User: The target is allophanate hydrolase subunit 1 from Neobacillus bataviensis.

Target sequence: MTMIEIKSLGDVAIQVSFGNQINEEIQREIQRFITGLKKAKIKGIIEWVPAYCTVVIYYQPEVISYHVLEKILKSNLFCR

Starting binder: PPPPRARIFSFRAPLPPPEENGPPPLYPVLLKGGEVALFRVDKNRKIIEVTVDGRPAEVLESRVDADNWLSARIRVED

This is the structural model for those sequences.
């Protein structure tokens, strides 16, 4: 089961953290997560920027709120 | 016997114009209890996929009114 941490970054971005160490398992989790974002095509998400242990998601808060997006990202659609 | 553990939700959402390229997006709707519904519609404005907090849901009723608003009742099993 993948444990993720979610934080807001200002008013228009959300940071999803997969861990605090750079390793191949975390990179695979990030790729799986990004594949899920591509398949879902959630209205309100603009783009995402993967990094070593995180993915930053830019969104339109007038279309989808932070709390709604956080709840979606923590649901069974993304967390396995 | 006790009643089935099914939860029924109603919601309304505006639909975008029908001309889209590629697969239809998931539209989020915040439900009264704080749950989040995600749904897709096809070109005929019929719901083809709906979940509540990630759980698959069954469409009981749906309609689109003259202002292009979708009204739906859906059911989620425990």
């Amino acid at each position: 089961m993948t444990m993720i941490e979610i934080k807001s970054l200002g008013d228009v971005a959300i940071q999803v953290s997969f861990g605090n160490q750079i390793n191949e398992e975390i990179q695979r989790e990030i790729q799986r997560f990004i594949t899920g974002l591509k398949k879902a095509k959630i209205k309100g998400i603009i783009e995402w920027v993967p990094a070593y242990c995180t993915v930053v998601i830019y969104y339109q808060p007038e279309v989808i709120s932070y709390h709604v997006l956080e709840k979606i990202l923590k649901s069974n659609l993304f967390c396995r | 016997p006790p009643p089935p553990r099914a939860r029924i939700f109603s919601f309304r959402a505006p639909l975008p114009p029908p001309e889209e390229n590629g697969p239809p997006p998931l539209y989020p709707v915040l439900l009264k209890g704080g749950e989040v519904a995600l749904f897709r519609v096809d070109k005929n404005r019929k719901i083809i996929e709906v979940t509540v907090d990630g759980r698959p849901a069954e469409v009981l009723e749906s309609r689109v009114d003259a202002d292009n608003w979708l009204s739906a009742r859906i059911r989620v099993e425990d």

All structures and binding outcomes here are computed from models of the complex, not measured.

What does R55->Y do to the binder?

Advisor: It comes out ahead in the prediction and becomes the working design. R55, on the binder's fifth strand, has no lasting contact with the target, whereas tyrosine rests against N76 in a target loop. The ring probably offers a broad, fairly rigid surface that flexible arginine does not.

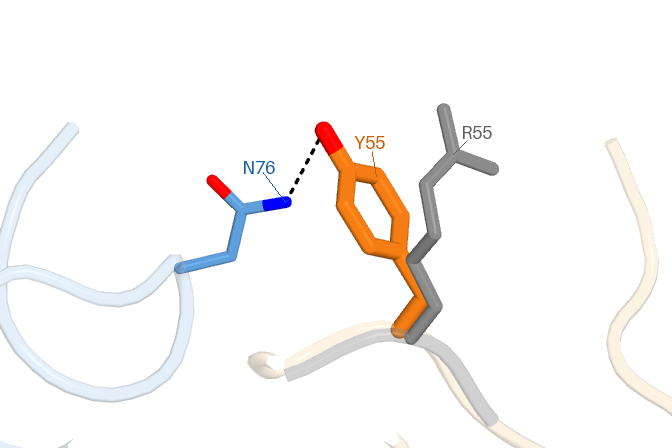
R55->Y beside target N76, with the old side chain in gray, the new one in orange and target residues in blue. Each close-up shows one of several predicted models, with close polar atoms joined by dashes; the text follows the consensus of the predictions, so the two can differ.

User: What about Y55->V at the same position?

Advisor: That design is predicted to bind more weakly, so Y55 stays. Valine only grazes target N76. It suits a strand well, but seems too short to cover the surface that the ring reaches.

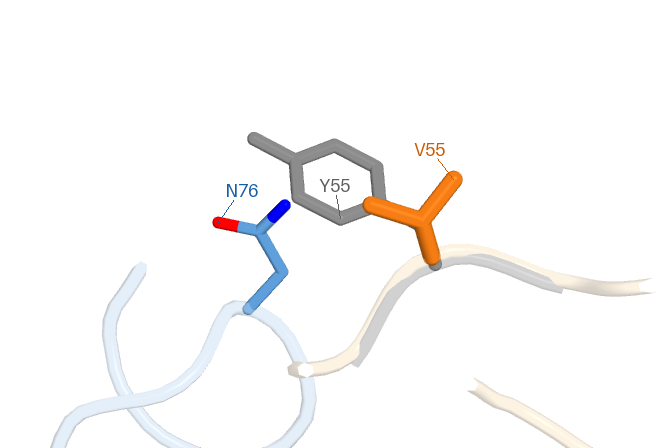
Y55->V beside target N76.

User: How does V29->A/G34->D fare?

Advisor: The pair comes out ahead in the prediction, and both substitutions are kept. Position 29, on the second strand, stays clear of the target with either residue. On the third strand, G34 offers just a backbone hydrogen bond to target K71. Aspartate keeps that bond and also lies against and hydrogen bonds to H67, in the same target helix. Elsewhere, binder D53 gains a backbone hydrogen bond with target N76. The H67 contact is a plausible cause, though this design cannot separate the two substitutions.

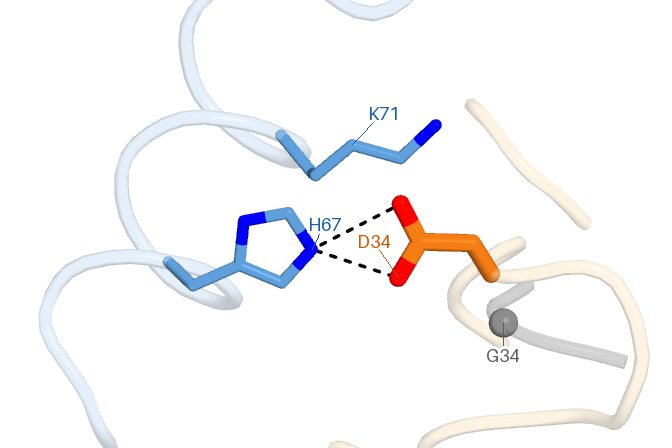
G34->D with target H67 and K71.

User: What happens with V36->A/Y55->H?

Advisor: Predicted binding is much weaker, and the model finds no reliable placement for the binder. In the working design, V36 on the third strand nestles against the target's helical V68, K71 and I72, while Y55 meets N76. Alanine would fill less of that largely hydrophobic patch, and histidine is a smaller, more polar ring. Either could contribute to the loss.

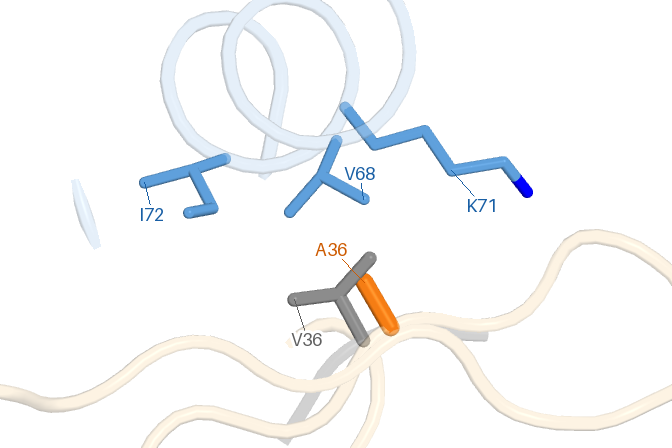
V36->A with target V68, K71 and I72.

User: And E35->D/Y55->V?

Advisor: This design falls far behind in the prediction. Position 35, on the third strand, only brushes target K71 with either acid. Valine again gives up most of the contact with target N76, and binder D53 loses its backbone bond to that residue. A loosened hold on this loop may explain the drop. Y55->V alone cost less, but in an earlier working design, so the extra loss cannot be pinned on E35->D.

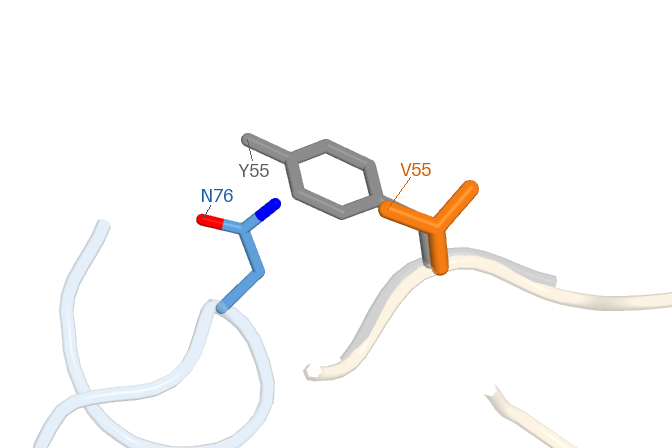
Y55->V beside target N76.

User: What does P23->E do?

Advisor: It is predicted to bind more weakly and is not kept. P23 lies in a proline-rich binder loop and makes a backbone hydrogen bond to target K41. Here glutamate leans against K41 without that bond. An acid near lysine looks attractive, but no salt bridge appears to make up for the loss.

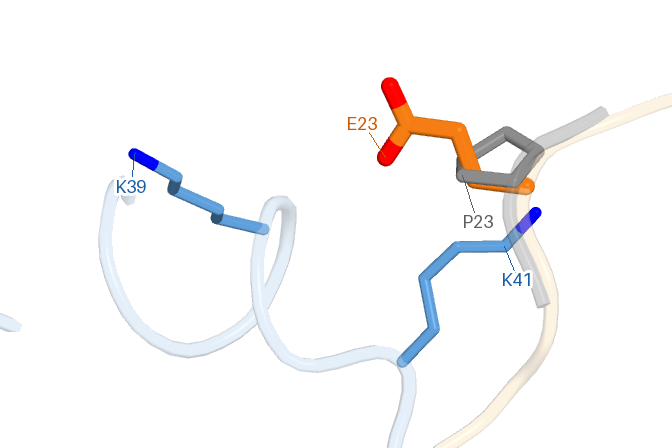
P23->E with target K39 and K41.

User: How about D34->Q?

Advisor: The prediction puts it far behind. Glutamine keeps the backbone bond to target K71 but loses both the hydrogen bond and the close fit with H67. The backbone bond between binder D53 and target N76 also disappears. Glutamine is longer and neutral, so aspartate's short reach, its charge or both may matter here.

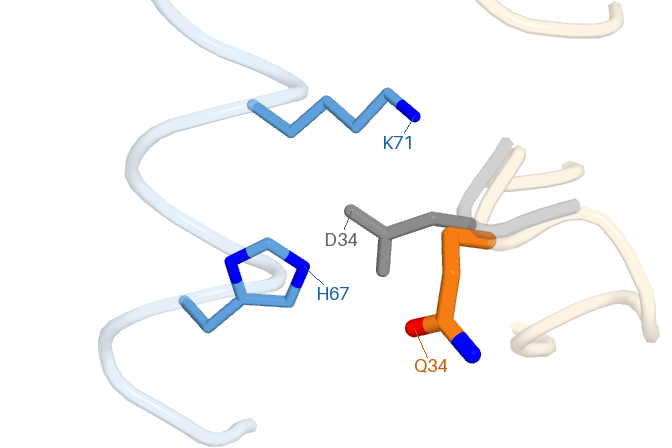
D34->Q with target H67 and K71.

User: What is the effect of Y27->N?

Advisor: The design is predicted to bind much more weakly. Y27, on the second strand, lies against K43 in a target loop, and asparagine hardly reaches it. Binder P16 picks up a contact with K43, but this apparently does not compensate. An aromatic ring can shelter the long hydrocarbon stem of a lysine, which a small polar amide does poorly.

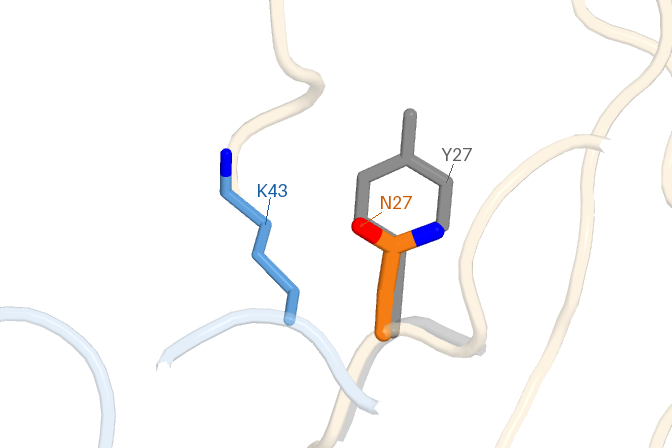
Y27->N beside target K43.

User: What about D53->E/Y55->F?

Advisor: It comes out about level in the prediction, and the working design is unchanged. In the loop before the fifth strand, E53 retains the backbone bond to target N76 and adds a salt bridge to target K71. F55 rests on N76 as tyrosine does. This suggests that the hydroxyl is dispensable and the salt bridge adds little, although opposing effects could be cancelling.

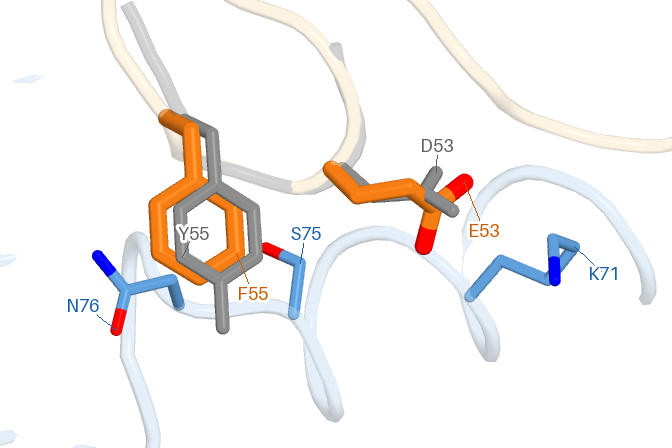
D53->E/Y55->F with target K71, S75 and N76.

User: How does P23->E/R45->G do?

Advisor: This pair is predicted to bind more tightly and becomes the working design. E23 now preserves the backbone bond to target K41. Position 45, in a binder loop, has no persistent target contact as arginine or glycine. Since P23->E alone fell behind on the same background, the gain appears to depend on R45->G, alone or in combination. Glycine might ease a turn, or losing a positive charge might help against this lysine-rich site, but the contacts do not settle it.

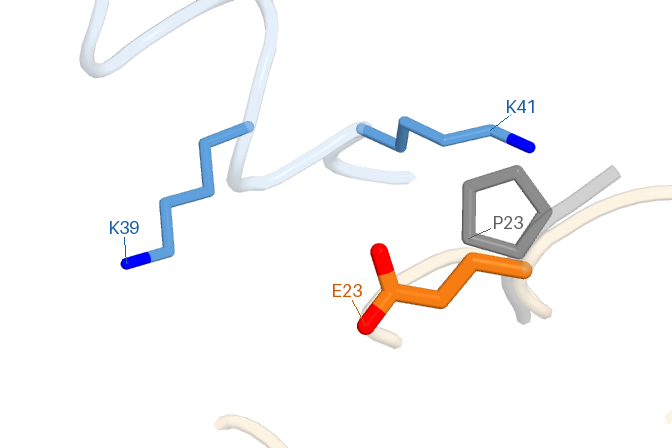
P23->E with target K39 and K41.

User: What happens with D34->E?

Advisor: It lands far behind in the prediction, with no trustworthy model of the complex. D34 hydrogen bonds to target H67, rests against K71 and bonds to that lysine through its own backbone. Glutamate has the same charge and an extra methylene. With glutamine also faring badly, the likely lesson is that side-chain length matters here and charge alone is not enough.

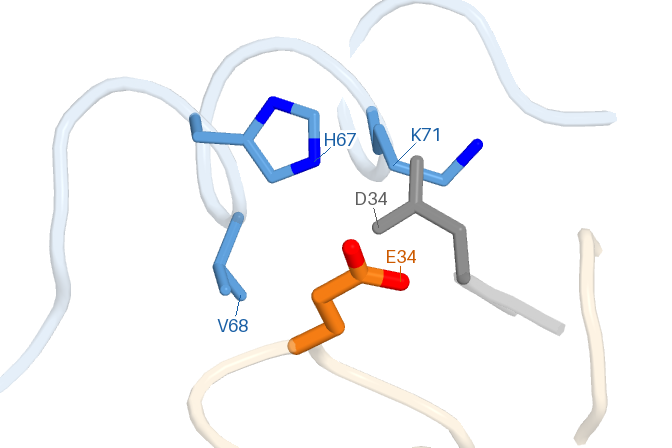
D34->E, overlaid on the earlier design's pose, with target H67, V68 and K71.

User: And I8->V?

Advisor: Predicted binding is essentially unchanged, and I8 stays. Neither residue at this position on the first strand engages the target. Both are branched hydrophobic side chains suited to strands, so trimming a methyl group probably disturbs little.

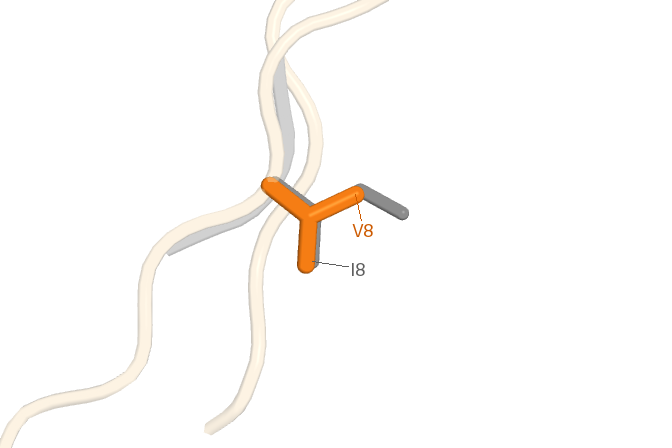
I8->V, with no target residue near enough to be drawn.

User: What does R40->D/Y55->S do?

Advisor: The design is predicted to bind far more weakly, and its position on the target becomes uncertain. R40, on the third strand, hydrogen bonds to the backbone of the target's helical K39. Aspartate is much shorter and cannot donate that bond in its charged form. Serine also removes the ring that meets target N76. Both changes look costly, and their shares are unknown.

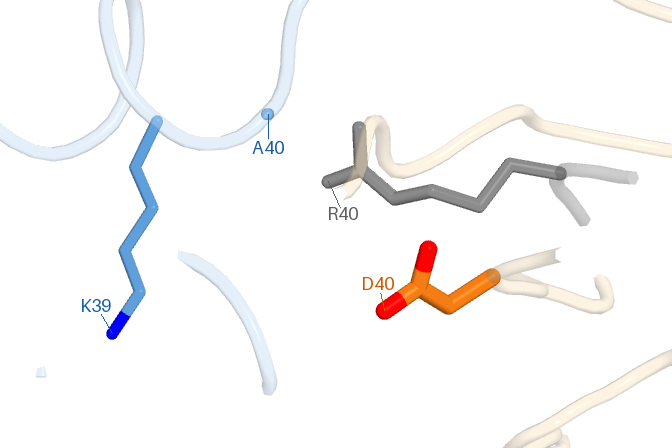
R40->D with target K39 and A40.

User: How about Y27->P/P28->V?

Advisor: It comes out far behind in the prediction, with no dependable binding arrangement. In the working design, Y27 lies against target K43 and P28 against target I64. Proline at 27 removes the aromatic ring and a backbone hydrogen-bond donor, while valine at 28 relaxes a backbone constraint. Together they may distort the stretch beside binder L26, whose backbone pairs with target K41 and K43.

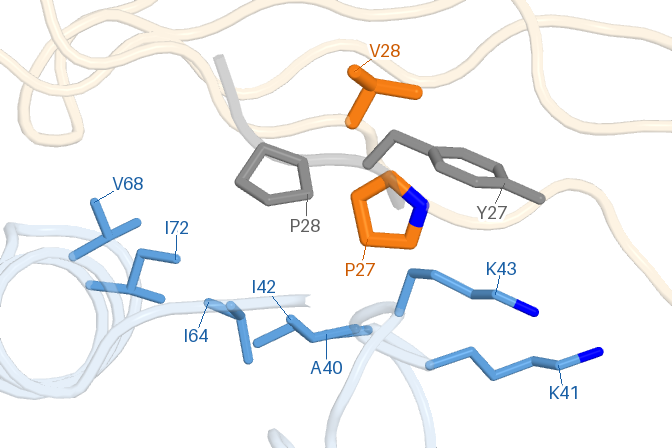
Y27->P/P28->V, overlaid on the earlier design's pose, with target A40, K41, I42, K43, I64, V68 and I72.

User: What is the result of G45->K/Y55->V?

Advisor: Much weaker binding is predicted, and the binder cannot be docked with any certainty. G45 has no regular contact with the target, so lysine might act through loop shape or by restoring a positive charge. Valine removes the ring against target N76, a change already unfavorable alone. The part played by lysine therefore remains unclear.

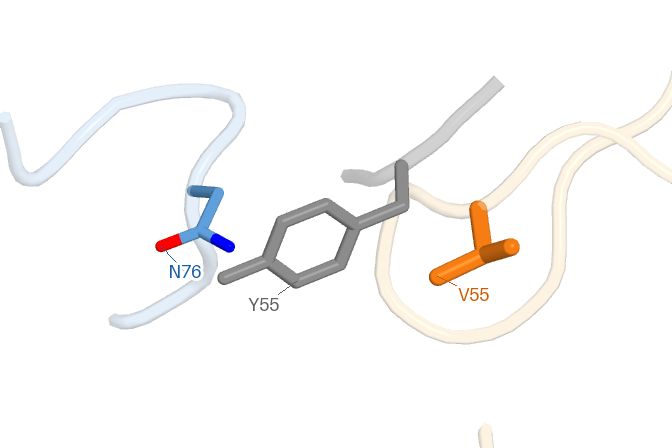
Y55->V beside target N76.

User: What about E35->Y?

Advisor: It comes out ahead in the prediction and is carried forward. Like glutamate, tyrosine only skims target K71. The new contacts appear at the binder's N-terminus, where P1 settles against target S75, N76 and C79. The benefit may thus be indirect, perhaps through repositioning of that terminus, but the contacts do not show how.

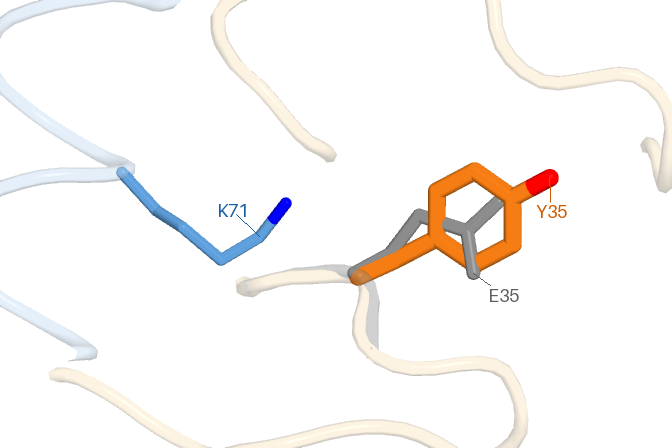
E35->Y beside target K71.

User: How does E23->F/P25->I fare?

Advisor: The pair is predicted to bind much more weakly, with no convincing placement on the target, and is not kept. E23 makes a backbone bond to target K41, and P25 fits against target K41 and K43. The replacements bring hydrophobic bulk to a charged surface and remove a proline that may hold the loop in shape. Neither can be singled out.

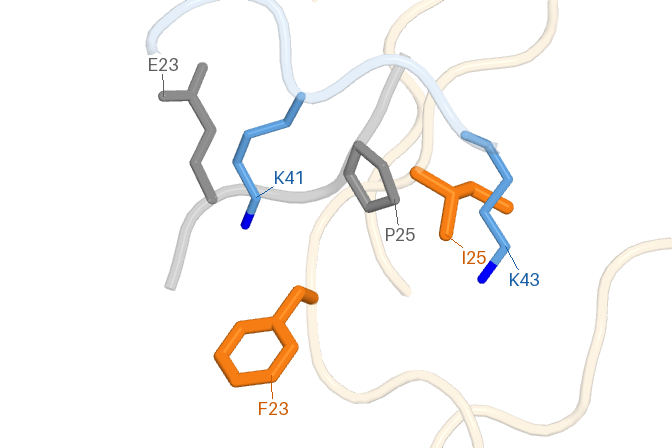
E23->F/P25->I, overlaid on the earlier design's pose, with target K41 and K43.

User: Which design is best overall?

Advisor: The working design carrying P23->E/V29->A/G34->D/E35->Y/R45->G/R55->Y. It comes out far ahead of the starting binder in the prediction, and its interface is modeled with confidence.

Final binder: PPPPRARIFSFRAPLPPPEENGEPPLYPALLKGDYVALFRVDKNGKIIEVTVDGYPAEVLESRVDADNWLSARIRVED

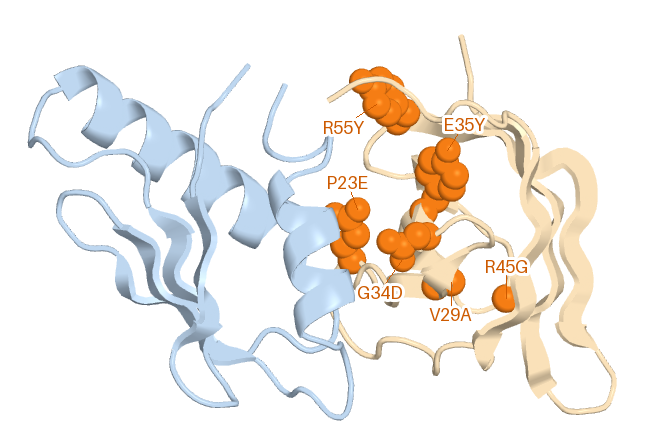
The whole final complex, with the target in pale blue, the binder in pale orange and side chains that differ from the start as orange spheres.

User: What does this target want from a binder?

Advisor: Along the target's K41 to K43 loop, the predictions favor backbone hydrogen bonds from binder positions 23 and 26, with P25 and an aromatic ring at 27 against the lysines. Binder L26 also meets target A40 and I42, and the long R40 side chain reaches the backbone of target K39.

Around the target helix carrying V68 and I72, the favored designs keep hydrophobic residues, with binder P28 against target I64, V36 against V68, K71 and I72, and L38 against I72. Binder position 34 does best with a short aspartate bonding to target H67. L26 and L38 were never varied, and P25, P28, V36 and R40 changed only in pairs, so their individual importance is inferred.

At target N76, the predictions favor tyrosine, or probably phenylalanine, at binder position 55, alongside a backbone bond from 53 and contact from P1. Binder Y35 and, in combination with E23, G45 also appear helpful, probably indirectly.

The predictions argue against lengthening the side chain at 34, swapping the rings at 27 or 55 for small residues, and reshuffling the prolines around L26. Adding an acid near a target lysine brings no dependable gain, so close fit and backbone pairing look like better guides than charge matching alone.